# Shaping a minibinder for a Ruminococcus DUF2262 protein

A tyrosine stands out from one strand of the target site, with a methionine and a valine nearby and several glutamates across the surrounding surface. The target is a DUF2262 domain-containing protein from Ruminococcus, and the binder is a helical miniprotein of 75 residues. All structures and outcomes here are computer predictions, so real binding may differ.

Target sequence: MFGKKEQPPQPQTPQRVYIDTPFGQFTDYYEQHNNPSCCNVFDWYEDDGEPLEVTVFYDDPVAKTADKGFEALGRFLADKANVDYRVKMAALDALADSEGFIPDENGMLTSKSLFLDGMRIEYIEIDREGNAEFGIYECRAQDVRMVAVTLTDKGTFEVKVSRYGEEEW

Starting binder: MSLMEKKDVRDELVKILVSDDPEKAKEVVKEKLKDEKELKNAIKAVTMKAMRGYGLKKGTKAFFDLKKIEKELFG

This is the structural model for those sequences.
Amino acid sequence: MFGKKEQPPQPQTPQRVYIDTPFGQFTDYYEQHNNPSCCNVFDWYEDDGEPLEVTVFYDDPVAKTADKGFEALGRFLADKANVDYRVKMAALDALADSEGFIPDENGMLTSKSLFLDGMRIEYIEIDREGNAEFGIYECRAQDVRMVAVTLTDKGTFEVKVSRYGEEEW
Amino acid sequence: MSLMEKKDVRDELVKILVSDDPEKAKEVVKEKLKDEKELKNAIKAVTMKAMRGYGLKKGTKAFFDLKKIEKELFG
């Protein structure tokens, strides 16, 4: 006579559905998201830091295809250092414009490299048309900022700076 | 901790914090984040996820709840 082996309740480990892609298996979020998509994590900086989360939205959610999105991802992965630099430069320029950012006495090109070193891309979200939003968490002062840099399928940048902090603002 | 496990911890913390249970979030931090550096990194990711998924007010609250936990655990 034997009973079931019972384990203590475990933290939720969702049962993942995977799809095969040229970049490995992605987690299928079709039924777990409001927007049908798939997701994976990447070691973009090859360090012991936060993973970079990539979300690719399906162009056909029934067939679970994302041809333009995976084509864009392939371009980014093939040119990571240049993509990383250009996205961060777009974010830096927008922060200077929208925040009244005034470079310190070292605000020359070398000063810009110090600011870039403090930036980290946390996610990439690629829509059905191949436009990619790169999320940058930037916190050099007491304030917390999120910068969303969109690299369009035409190779242009659009930047939104969101400021979040204490509720009074 | 694997990359996917890191993601799962951040997702778990988002759910807990947007449900306004900072004491449970503190328990997860103590159990799954080994030091202050890992918590500082998680604060960034959790804040962004909460703001993107649940709006500016929820993200801001998640941020300050985690900063309070950071101070309580690490001074």
């Amino acid at each position: 006579m034997f009973g079931k082996k019972e384990q203590p309740p475990q933290p939720q480990t969702p049962q993942r559905v995977y799809i095969d892609t040229p970049f490995g298996q992605f987690t299928d979020y079709y039924e777990q998201h409001n927007n049908p998509s798939c997701c994976n994590v990447f070691d973009w900086y090859e360090d012991d830091g936060e993973p970079l989360e990539v979300t690719v939205f399906y162009d056909d959610p029934v067939a679970k295809t994302a041809d333009k999105g995976f084509e864009a991802l392939g371009r980014f992965l093939a040119d990571k250092a240049n993509v990383d630099y250009r996205v961060k430069m777009a974010a830096l320029d927008a922060l200077a414009d929208s925040e009244g950012f005034i470079p310190d006495e070292n605000g020359m090109l070398t000063s810009k490299s110090l600011f870039l070193d403090g930036m980290r891309i946390e996610y990439i979200e690629i829509d059905r048309e191949g436009n990619a939003e790169f999320g940058i968490y930037e916190c050099r002062a007491q304030d917390v900022r999120m910068v969303a840099v969109t690299l369009t399928d035409k190779g242009t940048f659009e930047v939104k700076v969101s400021r979040y902090g204490e509720e009074e603002w | 901790m694997s990359l996917m496990e890191k993601k799962d911890v951040r997702d778990e913390l988002v759910k807990i914090l947007v449900s306004d249970d900072p004491e449970k979030a503190k328990e997860v931090v103590k159990e799954k984040l080994k030091d202050e550096k890992e918590l500082k990194n998680a604060i960034k990711a959790v804040t962004m996820k909460a703001m993107r998924g649940y709006g500016l007010k929820k993200g801001t609250k998640a941020f300050f709840d985690l900063k309070k936990i950071e101070k309580e655990l690490f001074g």

That tyrosine is the target's Tyr137, and the binder's helix 3 lies against it. Helix 1 covers the target's stretch from Val41 to Glu53, while helix 4 reaches its Val144 and Tyr164. Each step mutates the binder, starting from the running best, and is judged against that design.

## Helix 3 and the target's glutamates

The first step, Lys49His, is expected to hurt badly. The binder's Lys49 forms a salt bridge with the target's Glu53, and with histidine there the binder cannot be placed reliably. Histidine is shorter and mostly uncharged at neutral pH, so it probably supplies neither the reach nor the charge for that pairing.

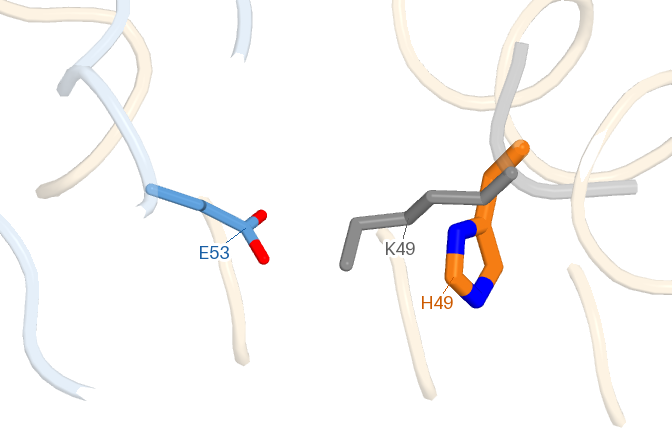
Lys49His laid onto the earlier pose, with the old side chain in gray, the new one in orange and the target's Glu53 in blue. In every panel, a dashed line is a polar contact in that particular model; the description keeps to bonds found in a majority of the models.

Met4Tyr with Arg52Met is also expected to hurt a great deal. In the starting design, Met4 rests against the target's Arg16, while Arg52 lies along the target's Tyr123 and pairs with its Glu125. The variant has no dependable binding position. Losing the ion pair is a plausible cause, but the two mutations cannot be separated.

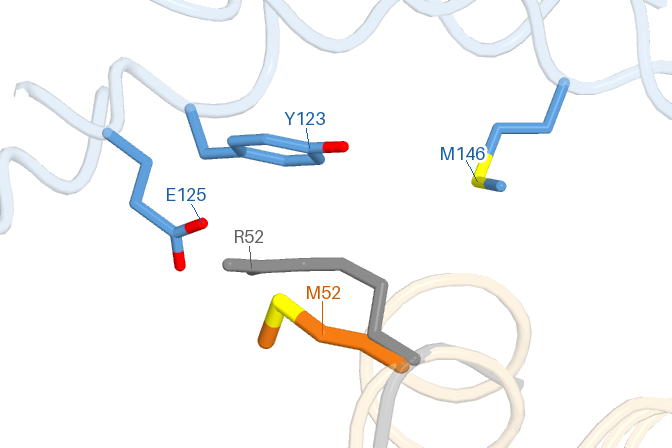
Arg52Met laid onto the earlier pose, beside the target's Tyr123, Glu125 and Met146.

Combining Arg52Glu and Phe64Met is expected to hurt severely. The first puts a negative charge where arginine meets the target's Glu125, and the second removes a ring that sits against its Gly165 and Glu166. Again the docking is uncertain, and either mutation could contribute.

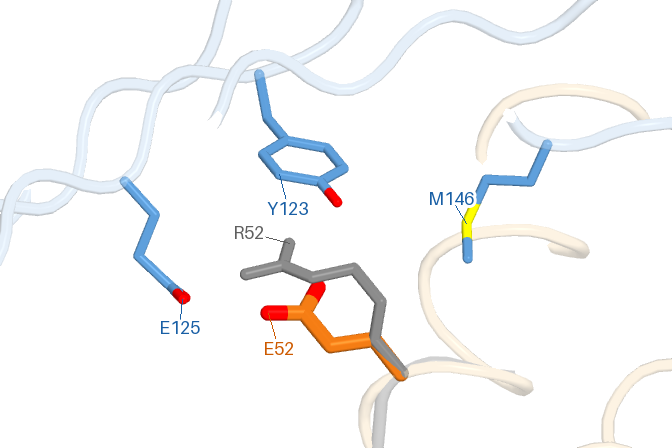
Arg52Glu overlaid on the earlier pose, with the target's Tyr123, Glu125 and Met146.

On its own, Asn41Lys is expected to hurt badly. The binder's Asn41 touches the target's Glu50, so lysine looks like a natural partner, yet no trustworthy complex emerges. The contacts do not explain this, though the spot may simply suit a short side chain.

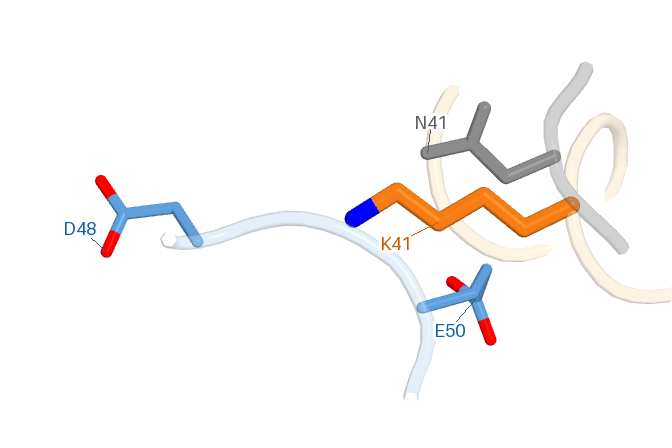
Asn41Lys near the target's Asp48 and Glu50.

Next come Met48Thr and Arg52Phe, which together are expected to hurt. The binder's Met48 nestles among the target's Glu122, Tyr123, Gly135, Ile136, Tyr137 and Met146. Threonine is probably too short to fill that space, and phenylalanine cannot replace arginine's salt bridge. The variant's placement is too doubtful to read new contacts from.

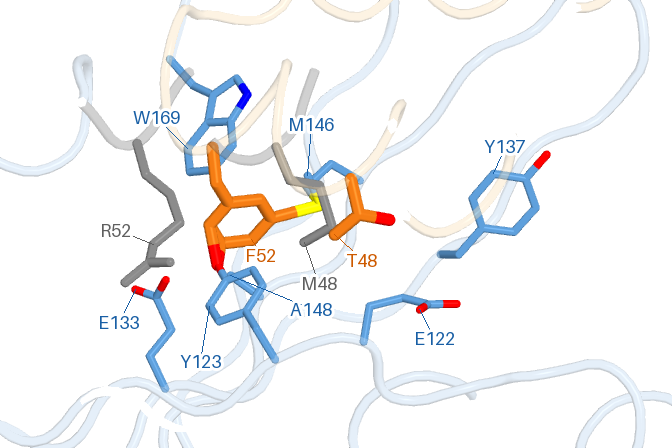
Met48Thr and Arg52Phe among target residues including Glu122, Tyr123, Tyr137 and Met146.

Tried alone, Arg52Glu is expected to hurt greatly. It leaves the binder without a convincing placement even with its Phe64 intact, so this mutation is enough to cause the damage. The likely reason is that attraction to the target's Glu125 becomes repulsion. The starting design is still the running best.

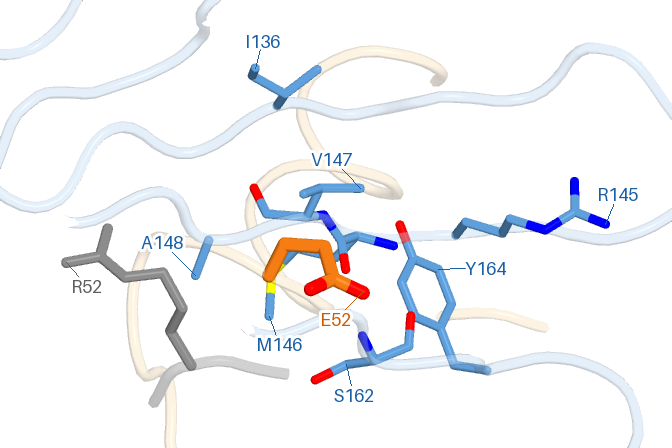
Arg52Glu laid onto the earlier pose, with target residues including Arg145, Met146 and Tyr164.

## Helix 4 beside the target's Tyr164

Lys57Glu with Thr60Gln is expected to help. Beforehand, the binder's Lys57 only grazes the target's Glu167, and Thr60 just brushes the target's Tyr164, Gly165 and Glu167. Afterwards Glu57 has no lasting contact, while the longer Gln60 settles against Tyr164.

The binder also shifts. Its Leu3 gains the target's Gly49 and Glu50 and its Lys6 forms a salt bridge with that glutamate, although its Thr47 leaves the target's Tyr137. The benefit could come from either mutation or the resulting fit, and both are carried forward.

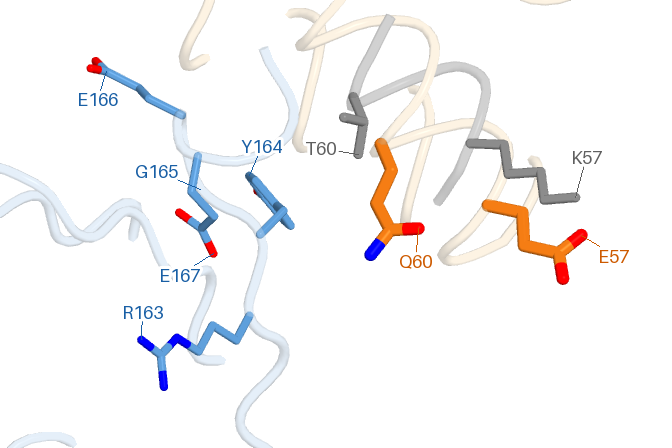
Thr60Gln and Lys57Glu beside the target's segment from Arg163 to Glu167.

## The strands around the target's Tyr137

The single mutation Lys44Arg is expected to help, and it joins the running best. Lysine here touches only the target's Tyr137. Arginine keeps that contact, forms a salt bridge with the target's Glu122 and lies against its Arg120. The broad guanidinium group probably gains enough from the glutamate to offset the like charge nearby. As the binder adjusts, its Met51 leaves the target's Tyr164.

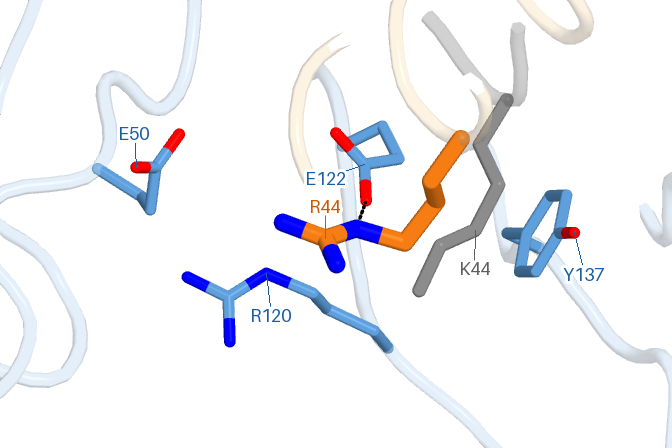
Lys44Arg with the target's Glu50, Arg120, Glu122 and Tyr137.

At the same position, Arg44Tyr is expected to hurt. The ring meets the target's Tyr137 and Cys139 but gives up the bridge to Glu122. The binder moves too, and its Lys6 trades the target's Glu50 for Asp48. Aromatic contact seems a poor substitute for the ion pair, so arginine stays.

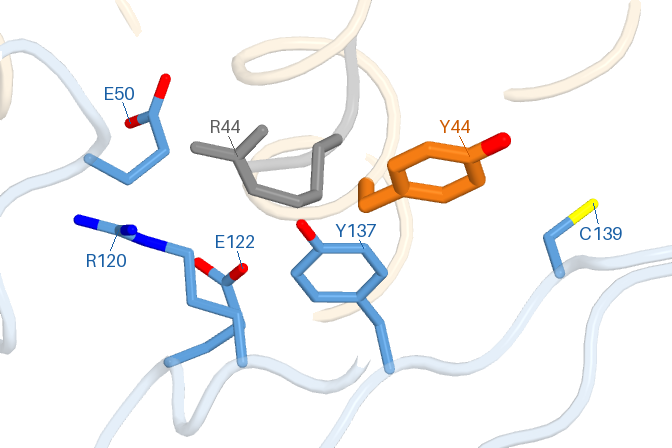
Arg44Tyr among target residues including Arg120, Glu122, Tyr137 and Cys139.

Pairing Asp8Ser with Met48Tyr is expected to hurt severely. Serine loses the salt bridge between the binder's Asp8 and the target's Arg16. The new tyrosine hydrogen bonds to the backbone of the target's Glu122, but no longer touches its Gly135, Ile136 or Tyr137. A rigid ring may follow this surface less well than flexible methionine, though the lost bridge could matter as much.

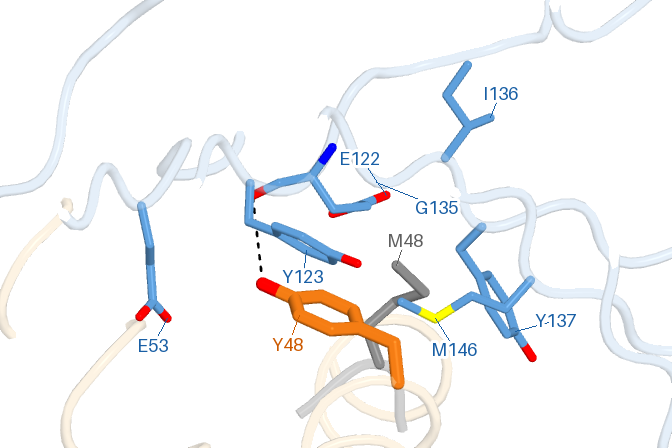
Met48Tyr with target residues including Glu122, Tyr123, Gly135, Ile136, Tyr137 and Met146.

Glu12Lys plus Met51Phe is expected to hurt. Binder position 12 makes no sustained contact with the target in either form. Met51 lies against the target's Arg145 and Met146, whereas phenylalanine keeps only Met146 and the binder shifts. The ring may fit poorly, but an indirect effect of the charge reversal remains possible.

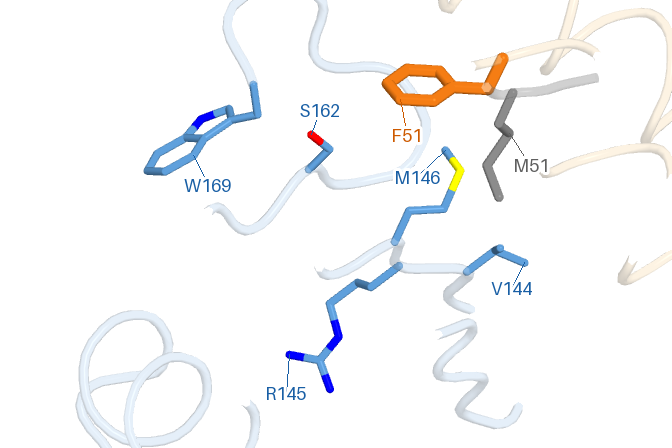
Met51Phe near target residues including Val144, Arg145 and Met146.

Making Met48Leu and Gln60Glu together is expected to hurt as well. Leucine retains much of methionine's footprint but misses the target's Tyr123 and Gly135. The binder's Glu60 stays on the target's Tyr164 and adds a hydrogen bond to the backbone of Gly165. Leucine's shorter reach or the extra negative charge near an acidic loop could be responsible. Neither mutation is kept.

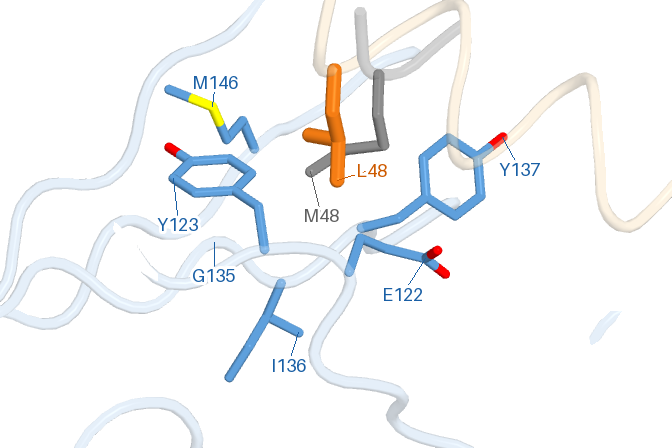
Met48Leu with the target's Glu122, Tyr123, Gly135, Ile136, Tyr137 and Met146.

A step combining Lys30Met and Phe63Ile is expected to hurt. Binder position 30, on helix 2, has no regular target partner before or after. Phe63 rests on the target's Val144, while isoleucine only skims that valine and Tyr137. The binder's Lys7 also loses its hydrogen bond to the target's Tyr29. Looser packing at position 63 is the most direct explanation, though it is not isolated.

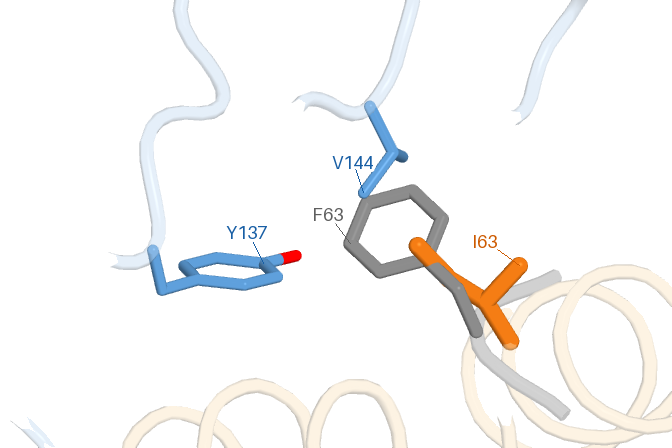
Phe63Ile beside the target's Tyr137 and Val144.

## The flanks of the site, under helices 1 and 4

Arg10Tyr with Lys58Met is expected to help, and both enter the running best. Tyrosine replaces arginine's salt bridge to the target's Glu50 with a hydrogen bond and keeps the contact with Pro51, a residue type that often pairs well with aromatic rings. Binder position 58 has no persistent target contact either way.

Elsewhere, the binder's Lys6, Thr47 and Phe63 gain contacts with the target's Gly49, Val144 and Cys139 respectively, while its Lys7 loses the bond to the target's Tyr29. This suggests a snugger overall fit, for which neither mutation can take sole credit.

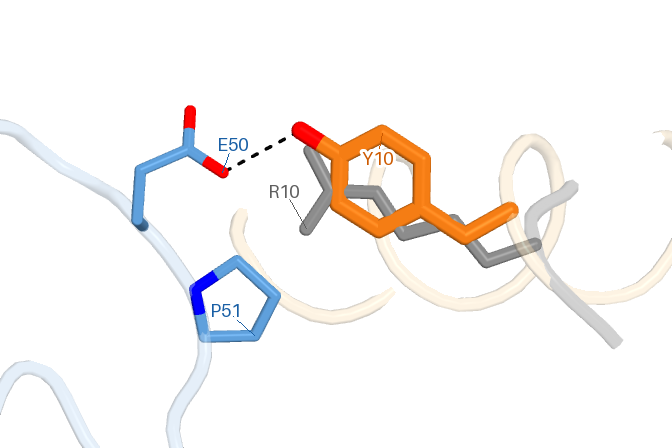
Arg10Tyr with the target's Glu50 and Pro51.

Together, Glu12Leu and Leu56Pro are expected to hurt badly. Binder position 12 again lacks a steady partner. Leu56 spans the target's Ser162, Arg163 and Tyr164, but proline hardly reaches even the tyrosine. The binder shifts and loses contacts with the target's Gly49, Val144 and Arg145. Proline may distort helix 4, which makes it the likelier cause.

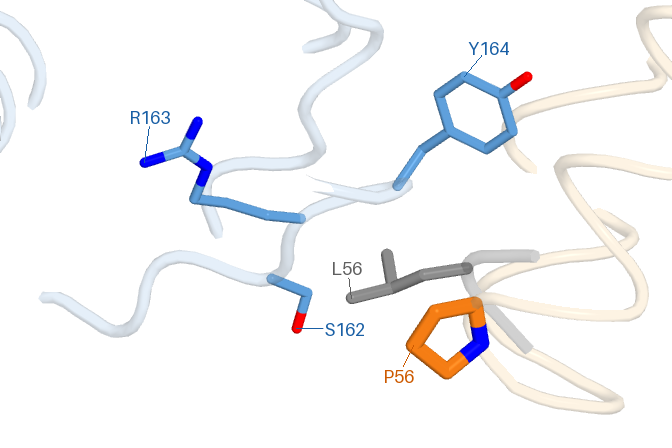
Leu56Pro beside the target's Ser162, Arg163 and Tyr164.

Arg44His with Phe63Tyr is expected to hurt a great deal. Histidine still touches the target's Tyr137 but offers Glu122 a hydrogen bond in place of a salt bridge. The binder's Tyr63 comes away from the target's Cys139 and Val144, perhaps because its hydroxyl does not suit that nonpolar patch. The whole binder moves, and both mutations may share the blame.

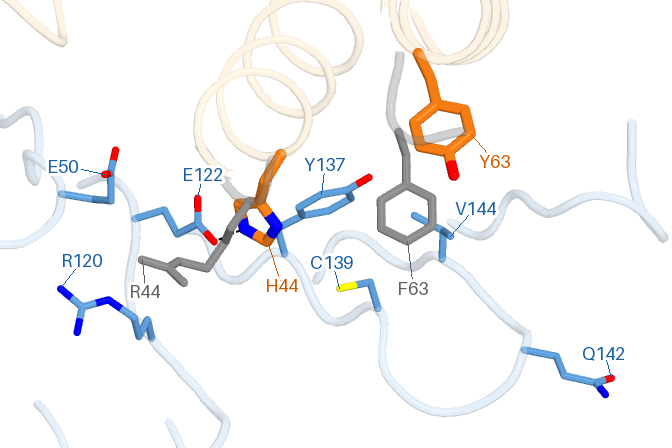
Arg44His and Phe63Tyr with target residues including Glu122, Tyr137, Cys139 and Val144.

By itself, Phe63Lys is expected to hurt severely. A charged chain replaces the ring that covers the target's Cys139 and Val144, and no reliable complex is predicted. Read alongside the isoleucine and tyrosine variants, this suggests that the patch prefers a large, fully nonpolar side chain.

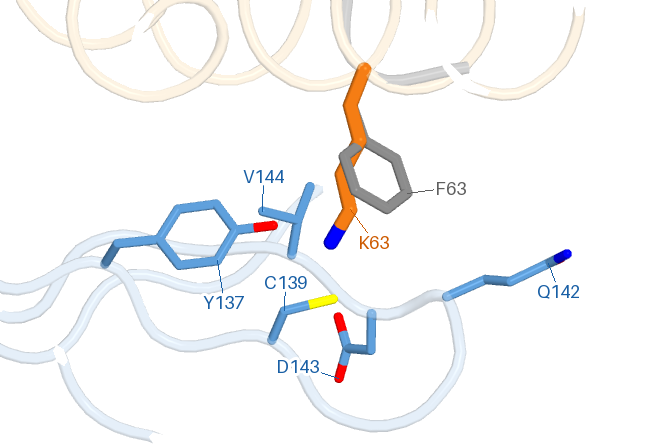
Phe63Lys laid onto the earlier pose, with target residues including Tyr137, Cys139 and Val144.

Introducing Leu56Phe and Gly59Asn is expected to hurt. Phenylalanine leaves leucine's place along the target's Ser162, Arg163 and Tyr164 and meets Glu167 instead, while the new asparagine makes only glancing contact with Tyr164. On helix 3, Thr47 loses the target's Tyr137 and Val144, and Met51 loses its hold on Arg145. Added bulk from either mutation may be easing that helix off the target, and neither is kept.

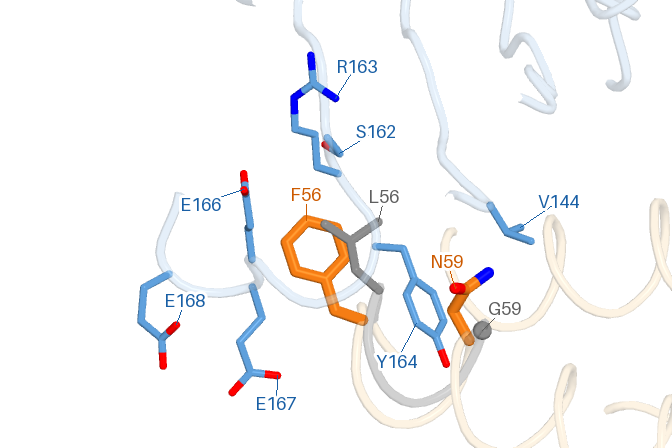
Leu56Phe and Gly59Asn with target residues including Ser162, Arg163, Tyr164 and Glu167.

## The whole interface

The best design overall carries Arg10Tyr, Lys44Arg, Lys57Glu, Lys58Met and Thr60Gln. Together they are expected to help greatly relative to the start, and the interface is predicted with confidence.

Final binder: MSLMEKKDVYDELVKILVSDDPEKAKEVVKEKLKDEKELKNAIRAVTMKAMRGYGLEMGQKAFFDLKKIEKELFG

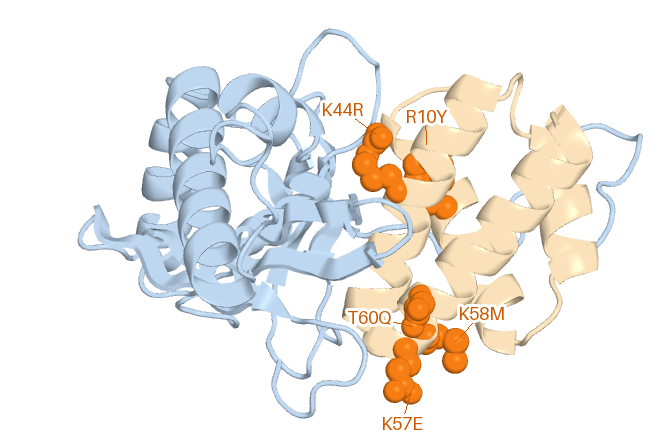
The final complex, with the target in pale blue, the binder in pale orange and the side chains that differ from the start as orange spheres.

On helix 3, the predictions favor long, positive side chains at particular spots: Arg44, Lys49 and Arg52, facing the target's Glu122, Glu53 and Glu125 respectively. Single mutations support each of these. Between them, flexible methionines at binder positions 48 and 51 appear to suit the strands around the target's Met146, although their replacements come only in pairs with other mutations.

On helix 4, they favor Phe63 against the target's Cys139 and Val144 and, less certainly, Leu56 and Gln60 against its Tyr164. On helix 1, the favored design sets Leu3, Lys6 and Tyr10 around the target's Glu50 and Pro51, and keeps Asp8 paired with the target's Arg16.

The predictions argue against a negative charge at binder position 52, histidine at 49, tyrosine at 44 and lysine at 63, and probably against rings at 48, 51 or 56, including proline at 56. They also disfavor lysine in place of Asn41, so even on this acidic surface a positive charge is favored only where its position suits a partner.